# Reading a nanobody's grip on a CheW-like domain, step by step

The surface covered here is a mixed one. Target strands supply oily and aromatic side chains (V54, I55, P56, W76, Y102, L120) alongside basic ones (R33, R36, R121), while Q48 sits on a helix and L51 and P123 lie in loops. It belongs to a CheW-like domain-containing protein from Haliea sp.; such domains are best known from bacterial chemotaxis signalling. The binder is a nanobody, which reaches its target mostly through three loops, CDR1, CDR2 and CDR3.

Every structure here is modelled, and the verdicts reflect predicted interface quality, with no experiment behind them.

Target sequence: MPAALDALASLRERWRASATPVPVVAPVPTPWRGVRVRLAETWQLFPQSALDAVIPCPAVSRIPGTRPFVMGVASWQGGLIPVLSGECLFGLADAPGPARGYALVVRRRGFHFALTTAELRGPLTLAEEAFTESIPPTAPRAEWCSGSVEFGGQVLAVVDIDRLLSDPRLSDTVLPRPCSEESLS

Starting binder sequence: QVQLVESGGSLVQPGGSLRLSCAASGRERVIMLMGWFRQAPGKEREFVAAIEMFDGDTNYADSAKGRFTLSRDNTKNTVYLQMNSLKPDDTAVYYCAAITGLDLSYRAEAFEYWGQGTQVTVSS

Computed backbone of the complex, before any changes:
């Protein structure tokens, strides 16, 4: 348990440190590379540049008192990493389903965690011309998206992982609530 | 760690057929691409065919197109290379190879895991 809490605390500190907005950066690298990811019933594109690995969804050790999107921790390459529910994190479910299928190991800007998915397709390589800046109004967490691509007759939102990693709302939600704080009446 | 085990190599007559299989084990990383390379004596390894493990999309070397068919069984983490109309030039050691990273390529240098090989000999 202490090592698991340390992993979550490290994730919180990374989010707190990353909360400063980043100015508009250089254009999307071409060719763009990434994976198609289904979270609940919605397909999106995740950039390869933020991903360390695709793994089978690992055995997760739950941490009591955490929010539903924090599934717990898992062993990865000799250490512990947080495992987050992709569908819960993106606001598409209130609770995670069974840990099955595949997970994305995110490694970027000192972040290191796994994000669960319902389904994966890819990898995919796209030319710059495939992207538009418009984001479908129905895209989950549209504030984390940088544009969209038409693929296979559907419009897929493109996740900008740096926007997700810079979202200050998440830092205070990754640690379990202490029992003494739940009652202030 | 991924381990790859090939099987199905043998001696066949020209014009014959042979089916190679490659089973992958080890569960730390998901295999994104599995494929086959071959190496004849005195030659460099050359690409034969590969299949993307999620989408099922296949790519074949020119020497294999129309004669070889690559398929997969994701429930067993296994790929099959059906080789028809075999020629003496197909004589080689056939290696199964896999990529777990996200940078897909058909160059041998991009493949992270390799089997020990299975001998295919096409001779009258």
């Amino acid at each position: 348990m202490p090592a698991a809490l340390d992993a979550l605390a490290s994730l919180r500190e990374r989010w707190r440190a990353s909360a400063t907005p980043v100015p508009v950066v250089a254009p999307v690298p071409t060719p763009w590379r990434g994976v198609r990811v289904r979270l609940a019933e919605t397909w999106q594109l995740f950039p390869q540049s933020a991903l360390d690995a695709v793994i089978p969804c690992p055995a997760v050790s739950r941490i009591p008192g955490t929010r539903p999107f924090v599934m717990g921790v898992a062993s990865w390459q000799g250490g512990l990493i947080p495992v987050l529910s992709g569908e819960c994190l993106f606001g598409l479910a209130d609770a995670p389903g069974p840990a099955r299928g595949y997970a994305l190991v995110v490694r970027r800007r000192g972040f290191h965690f796994a994000l669960t998915t319902a389904e994966l397709r890819g990898p995919l390589t796209l030319a710059e011309e495939a992207f538009t800046e418009s984001i479908p109004p129905t895209a989950p967490r549209a504030e984390w998206c940088s544009g969209s691509v038409e693929f296979g007759g559907q419009v897929l939102a493109v996740v900008d992982i740096d926007r997700l990693l810079s979202d200050p709302r998440l830092s205070d939600t990754v640690l379990p609530r202490p029992c003494s704080e739940e009652s202030l009446s | 760690q991924v381990q790859l085990v090939e099987s199905g190599g043998s001696l066949v007559q020209p014009g014959g057929s042979l089916r190679l299989s490659c089973a992958a084990s080890g569960r730390e990383r998901v295999i994104m691409l599995m494929g086959w390379f071959r190496q004849a004596p005195g030659k460099e390894r050359e690409f034969v065919a590969a299949i993307e493990m999620f989408d099922g999309d296949t790519n074949y070397a020119d020497s294999a197109k129309g004669r070889f068919t690559l398929s997969r069984d994701n429930t067993k983490n296994t790929v099959y290379l059906q080789m028809n109309s075999l020629k003496p030039d197909d004589t080689a050691v056939y290696y199964c190879a896999a990529i777990t990273g996200l940078d897909l390529s058909y160059r041998a240098e991009a493949f992270e895991y390799w089997g020990q090989g299975t001998q295919v000999t096409v001779s009258s």

Residues are numbered sequentially along each chain. In the starting model, binder V30 (CDR1) pairs backbone to backbone with target V54. Binder F54 (CDR2) lies against target Y102 and L120, and its neighbour D55 forms a salt bridge with target R36. In CDR3, binder D103 forms a salt bridge with target R33, while L102 covers target Q48 and L51.

Each step changes the template, meaning the best design so far. If predicted affinity rises, the changed design becomes the new template; otherwise the template stays.

## L33->I + L102->A

Q: One change reshapes an oily side chain in CDR1; the other trims a leucine in CDR3 to alanine. What happens to predicted affinity?

A: It rises, and this pair becomes the template. I33 now rests against target P123, which L33 did not steadily reach. A102 only grazes target Q48 and L51, where L102 sat firmly. Nearby, binder L104 gains contact with target R33 and G34, although D103 loses its salt bridge with R33. Perhaps the smaller A102 lets the loop settle closer, but the two changes are not separated.

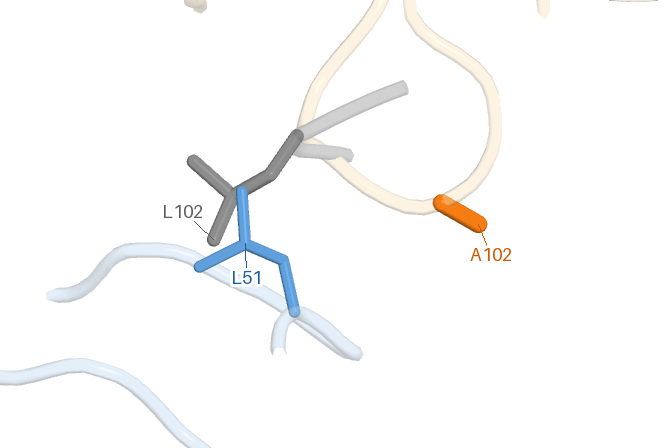
L102->A in close-up beside target L51, with the old side chain gray, the new one orange and the target blue. Here and below, any dashes link polar atoms that lie close in one sampled model; the text counts only contacts that most of the models share.

## R29->N + F54->S + L104->V

Q: One residue in each loop gets a shorter side chain. Does the interface tolerate it?

A: Predicted affinity falls sharply, and the template stays. The model no longer places the binder reliably, so there are no new contacts to read. In the template, R29 bonds to the backbone of target D52, F54 covers Y102, L120 and R121, and L104 touches R33, G34, Q48 and P123. Lost side-chain bulk is a likely reason, though no single change can be blamed.

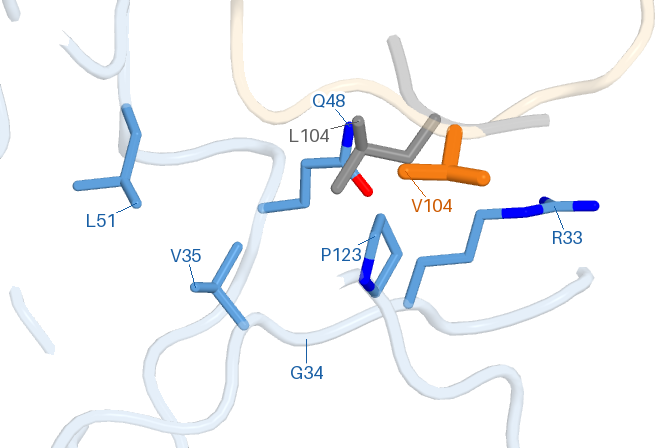
L104->V in close-up, with target R33, G34, V35, Q48, L51 and P123.

## M32->L + D55->E

Q: CDR1 swaps one oily residue for another, and CDR2 lengthens an acid while keeping its charge. Better or worse?

A: Predicted affinity rises, and both changes join the template. L32 keeps M32's contact with target V54 and adds P123. E55 keeps the salt bridge with target R36 and the hydrogen bond to the backbone of G122, and now also lies along R121. The longer acid probably covers more of this basic patch, but L32 may share the credit.

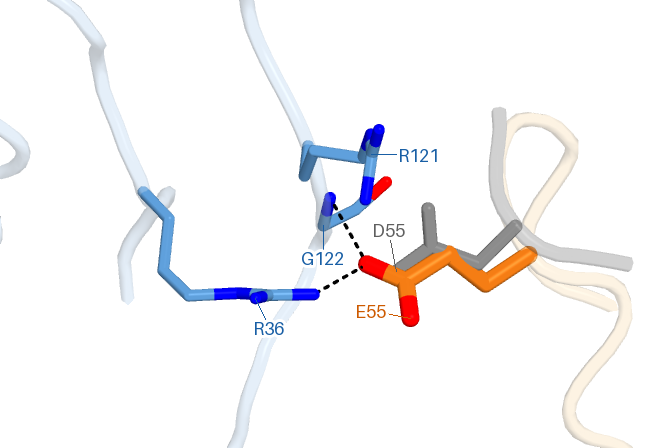
D55->E in close-up, with target R36, R121 and G122.

## R27->I + G101->P

Q: A charged CDR1 residue turns oily, and a CDR3 glycine becomes proline. Both sit at the edge of the contact area. Does it matter?

A: Yes: predicted affinity falls a long way, and the template is kept. R27 only brushes target P56, and G101 only brushes L51 and D52, yet the changed binder has no dependable placement. Proline is far more rigid than glycine, so CDR3 may be unable to keep its shape; the role of R27->I remains open.

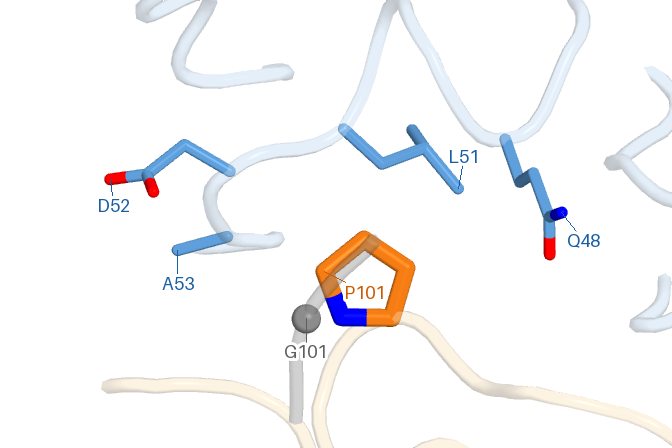
G101->P, laid onto the earlier design's pose, near target Q48, L51, D52 and A53.

## R27->K + E28->L

Q: Now R27 keeps its positive charge as lysine, while its neighbour E28 swaps a negative charge for an oily side chain. Is this gentler?

A: No. Predicted affinity drops steeply again, and the template does not move. The binder's placement is once more unreliable. Before the changes, R27 lightly meets target P56, and E28 lightly meets I55, P56 and W76. Contacts this slight do not explain so large a fall.

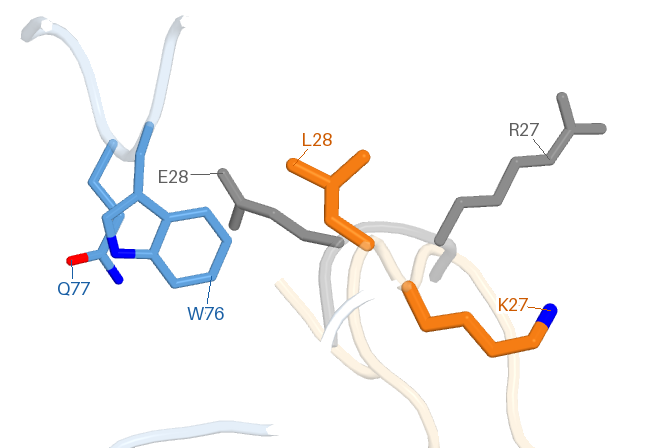
R27->K and E28->L, laid onto the earlier design's pose, near target W76 and Q77.

## F54->I + I99->N + E112->Q

Q: CDR2 trades an aromatic ring for a smaller, branched oily side chain. In CDR3, one residue becomes polar and another loses its charge. Which way does this go?

A: Predicted affinity rises, and all three changes enter the template. I54 stays on target L120 and exchanges Y102 for R121. Positions 99 and 112 have no steady target contact before or after. Some contacts even vanish, including R29's hydrogen bond to the backbone of D52. The contacts therefore do not account for the gain, and it cannot be assigned to one change.

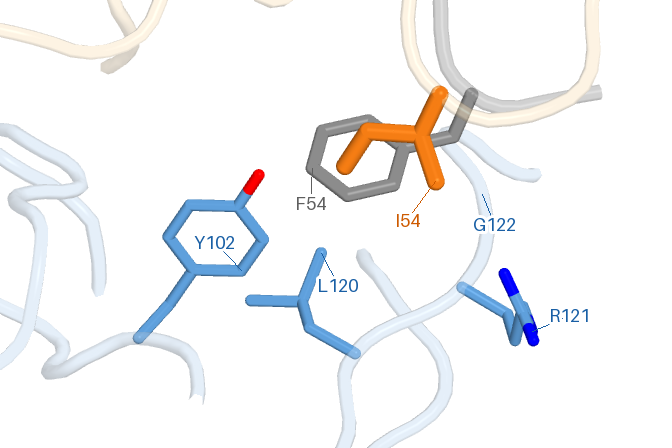
F54->I in close-up, with target Y102, L120, R121 and G122.

## R27->F + E28->F + S105->T

Q: Two charged CDR1 neighbours become aromatic, and a CDR3 serine gains one methyl group. Can the rings find a home near target W76?

A: Predicted affinity falls far, so the template stands. F28 loses E28's contact with W76 and only skims I55 and P56. F27, like R27, has no steady contact, and T105 still touches R33 as S105 did. Binder I54 also loses R121. The bulky rings may simply fit poorly here, though the threonine is not cleared.

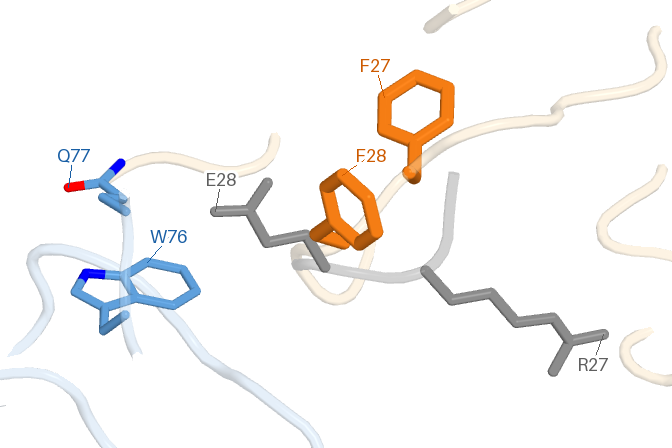
R27->F and E28->F in close-up, with target W76 and Q77.

## L104->M + S105->V

Q: Two adjacent CDR3 residues change: leucine to the more flexible methionine, and serine to oily valine. Does similar greasiness suffice at 104?

A: Predicted affinity falls heavily, and the template remains. No trustworthy placement survives. The template's L104 touches target R33, G34, Q48 and P123, and its backbone bonds to Q48; S105 sits against R33. Valine cannot offer serine's polar hydroxyl, which may matter beside a charged arginine, but methionine could equally be at fault.

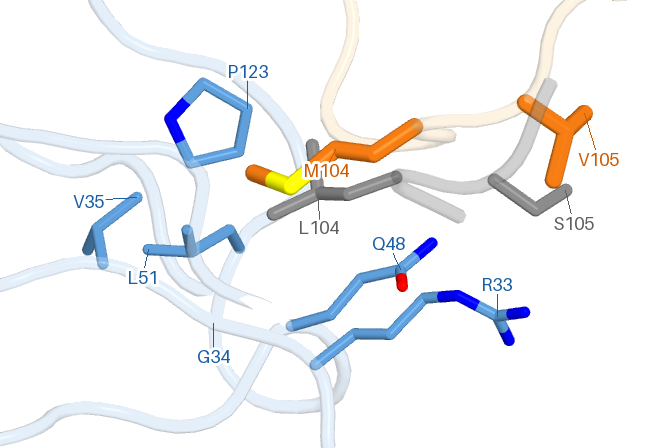
L104->M and S105->V in close-up, with target R33, G34, V35, Q48, L51 and P123.

## L104->F + S105->E

Q: The same pair now receives a large ring and a negative charge, with basic target R33 close by. Is that an improvement?

A: Predicted affinity falls sharply; the template is unchanged. Yet the contact list looks richer. F104 keeps everything L104 had and adds target V35 and L51, while E105 forms a salt bridge with R33. What disappears is the backbone pairing between binder A102 and target L51. The larger ring may displace the loop there, an inference that leaves E105's part unsettled.

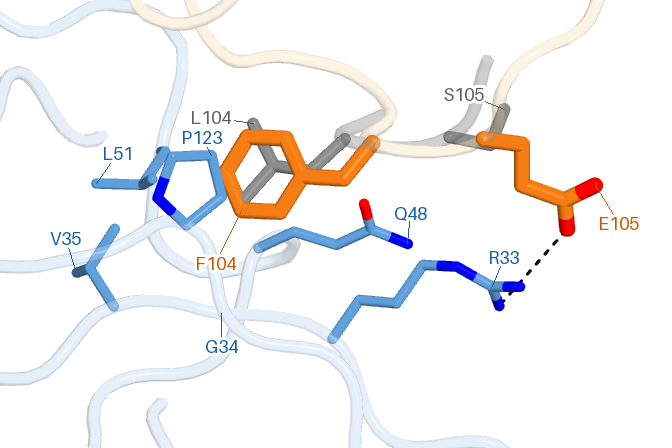
L104->F and S105->E in close-up, with target R33, G34, V35, Q48, L51 and P123.

## I54->N + E55->W

Q: In CDR2, an oily residue turns polar and an acid becomes a large aromatic. How does the basic patch respond?

A: Predicted affinity falls steeply, and the template holds. The binder loses any reliable placement. I54 had covered target L120 and R121, and E55 had held R36 through a salt bridge. Tryptophan carries no negative charge to answer R36, a plausible cause, though asparagine's polarity may also hurt.

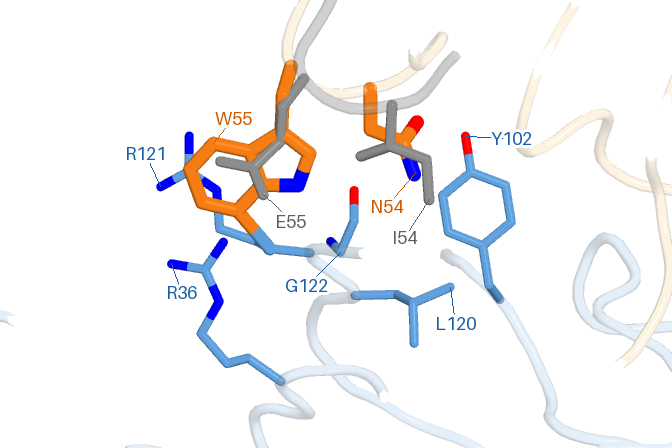
I54->N and E55->W in close-up, with target R36, Y102, L120, R121 and G122.

## I54->F + D103->E

Q: The ring returns at 54, this time with a longer acid at 103. Does the template gain?

A: Predicted affinity falls, plainly but less drastically than in the step before. The template stays. F54 regains target Y102 but gives up R121, keeping L120. E103 merely grazes Q48, just as D103 does. Isoleucine may suit this spot better because it is more compact, though D103->E came along too.

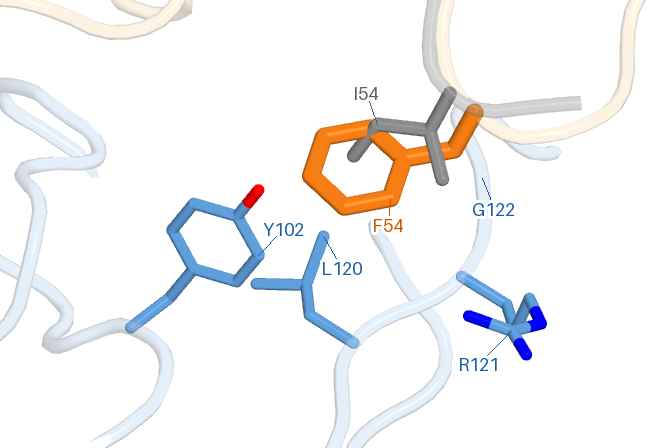
I54->F in close-up, with target Y102, L120, R121 and G122.

## T100->K + G101->I

Q: Two small CDR3 residues grow, one gaining a positive charge near target D52. Could that charge help?

A: Predicted affinity falls far, and the template is retained. No confident placement remains, so no new bond to D52 can be claimed. Previously T100 lightly touched D52, A53 and V54, and G101 lightly touched L51 and D52. Added bulk in a close-fitting stretch is the likeliest problem, from either change or both.

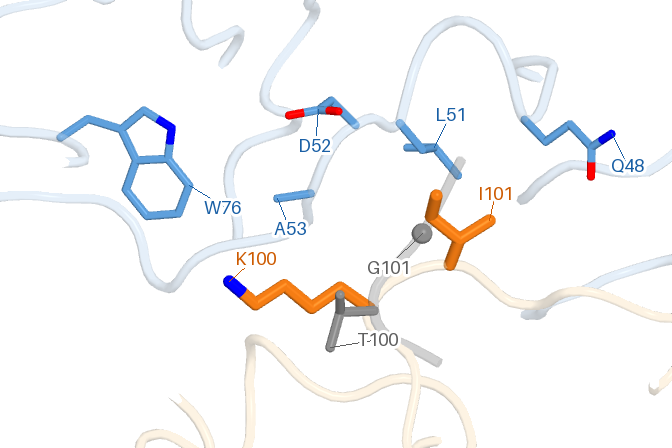
T100->K and G101->I, laid onto the earlier design's pose, near target Q48, L51, D52, A53 and W76.

## A102->W + L104->Q

Q: CDR3 exchanges a tiny residue for the largest one, and an oily residue for a polar one. Do the new surfaces compensate?

A: Predicted affinity falls sharply, leaving the template in place. W102 covers target V35, Q48, V54 and P123, but the backbone pairing with L51 is gone. Q104 keeps only P123. Binder R29 gains a salt bridge with D52, while I33 and E52 both lose P123. Tryptophan's size probably shifts the loop, although Q104 also weakens the contact.

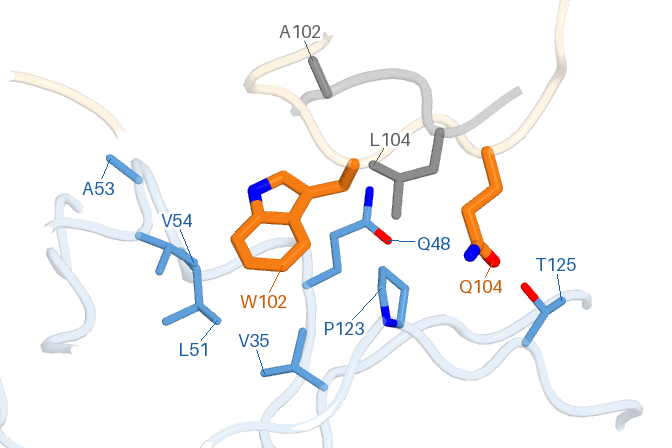
A102->W and L104->Q, with the old binder laid onto the new pose, near target V35, Q48, L51, A53, V54, P123 and T125.

## R27->L + I54->V + A102->T

Q: These are milder swaps: arginine to leucine, isoleucine to the shorter valine, alanine to threonine. Are they mild enough?

A: Predicted affinity still falls a long way, and the template survives. V54 only skims target L120, R121 and G122. T102 rests on D52 but loses the backbone pairing with L51. Position 27 makes no steady contact either way. Valine's shorter reach may contribute, but the three changes cannot be told apart.

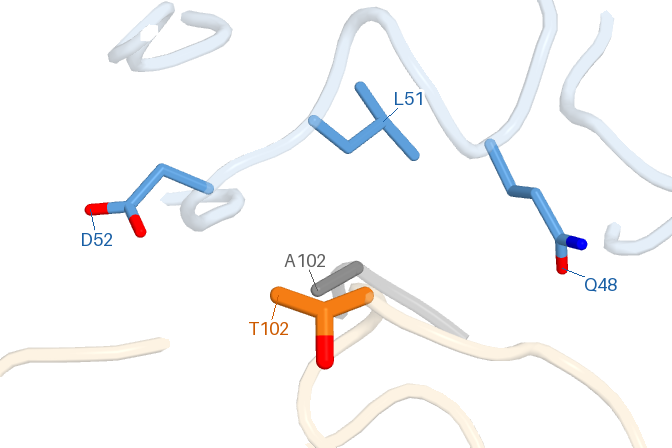
A102->T in close-up, with target Q48, L51 and D52.

## T100->L + S105->Y

Q: Two small, hydroxyl-bearing CDR3 residues become a leucine and a tyrosine. Is there room?

A: Predicted affinity falls sharply, and the template is not replaced. The model cannot settle on a placement. T100 had brushed target D52, A53 and V54, and S105 had sat against R33. Both newcomers are larger, so crowding is a reasonable guess, with neither singled out.

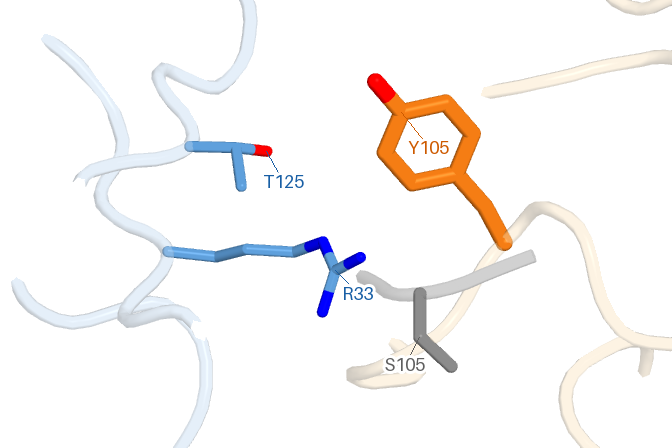
S105->Y in close-up, with target R33 and T125.

## The design that stands

The best design is the template set by F54->I + I99->N + E112->Q, which also carries L33->I, L102->A, M32->L and D55->E. Its predicted affinity is far above the starting binder's.

Final binder sequence: QVQLVESGGSLVQPGGSLRLSCAASGRERVILIMGWFRQAPGKEREFVAAIEMIEGDTNYADSAKGRFTLSRDNTKNTVYLQMNSLKPDDTAVYYCAANTGADLSYRAEAFQYWGQGTQVTVSS

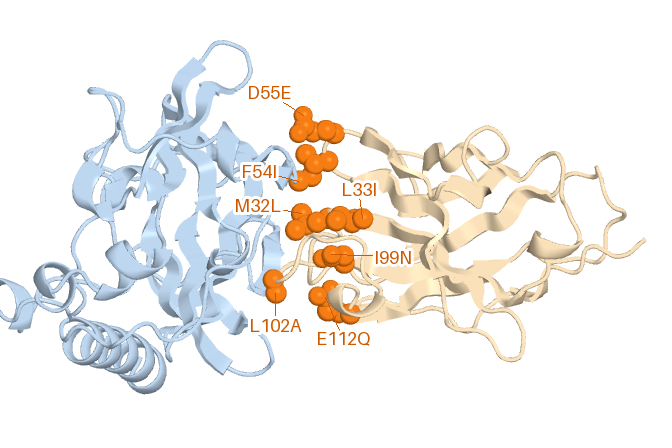
The whole final complex, target pale blue and binder pale orange, with side chains that differ from the start as orange spheres.

## What this target wants from a binder

The predictions favor an acid at binder position 55, facing target R36, with glutamate the best seen. At 54 they favor a compact oily side chain over L120 and R121: isoleucine leads, while designs with serine, asparagine, valine or a restored phenylalanine all fare worse. In CDR1, L32 and I33 suit target V54 and P123, and V30's backbone pairing with V54 runs through every readable model.

In CDR3, keep 102 small, so that its backbone can pair with target L51, and keep leucine at 104. Valine, methionine, phenylalanine and glutamine at 104 all appear in failed steps. Leave T100, G101 and S105 alone, since every design that alters them does worse. The same holds for R27 and E28, even though their contacts are slight.

Avoid judging by contact count: extra bulk or a new salt bridge with R33 accompanies some sharp falls. Most changes came in company, so these are leanings of the model rather than proven rules for single residues.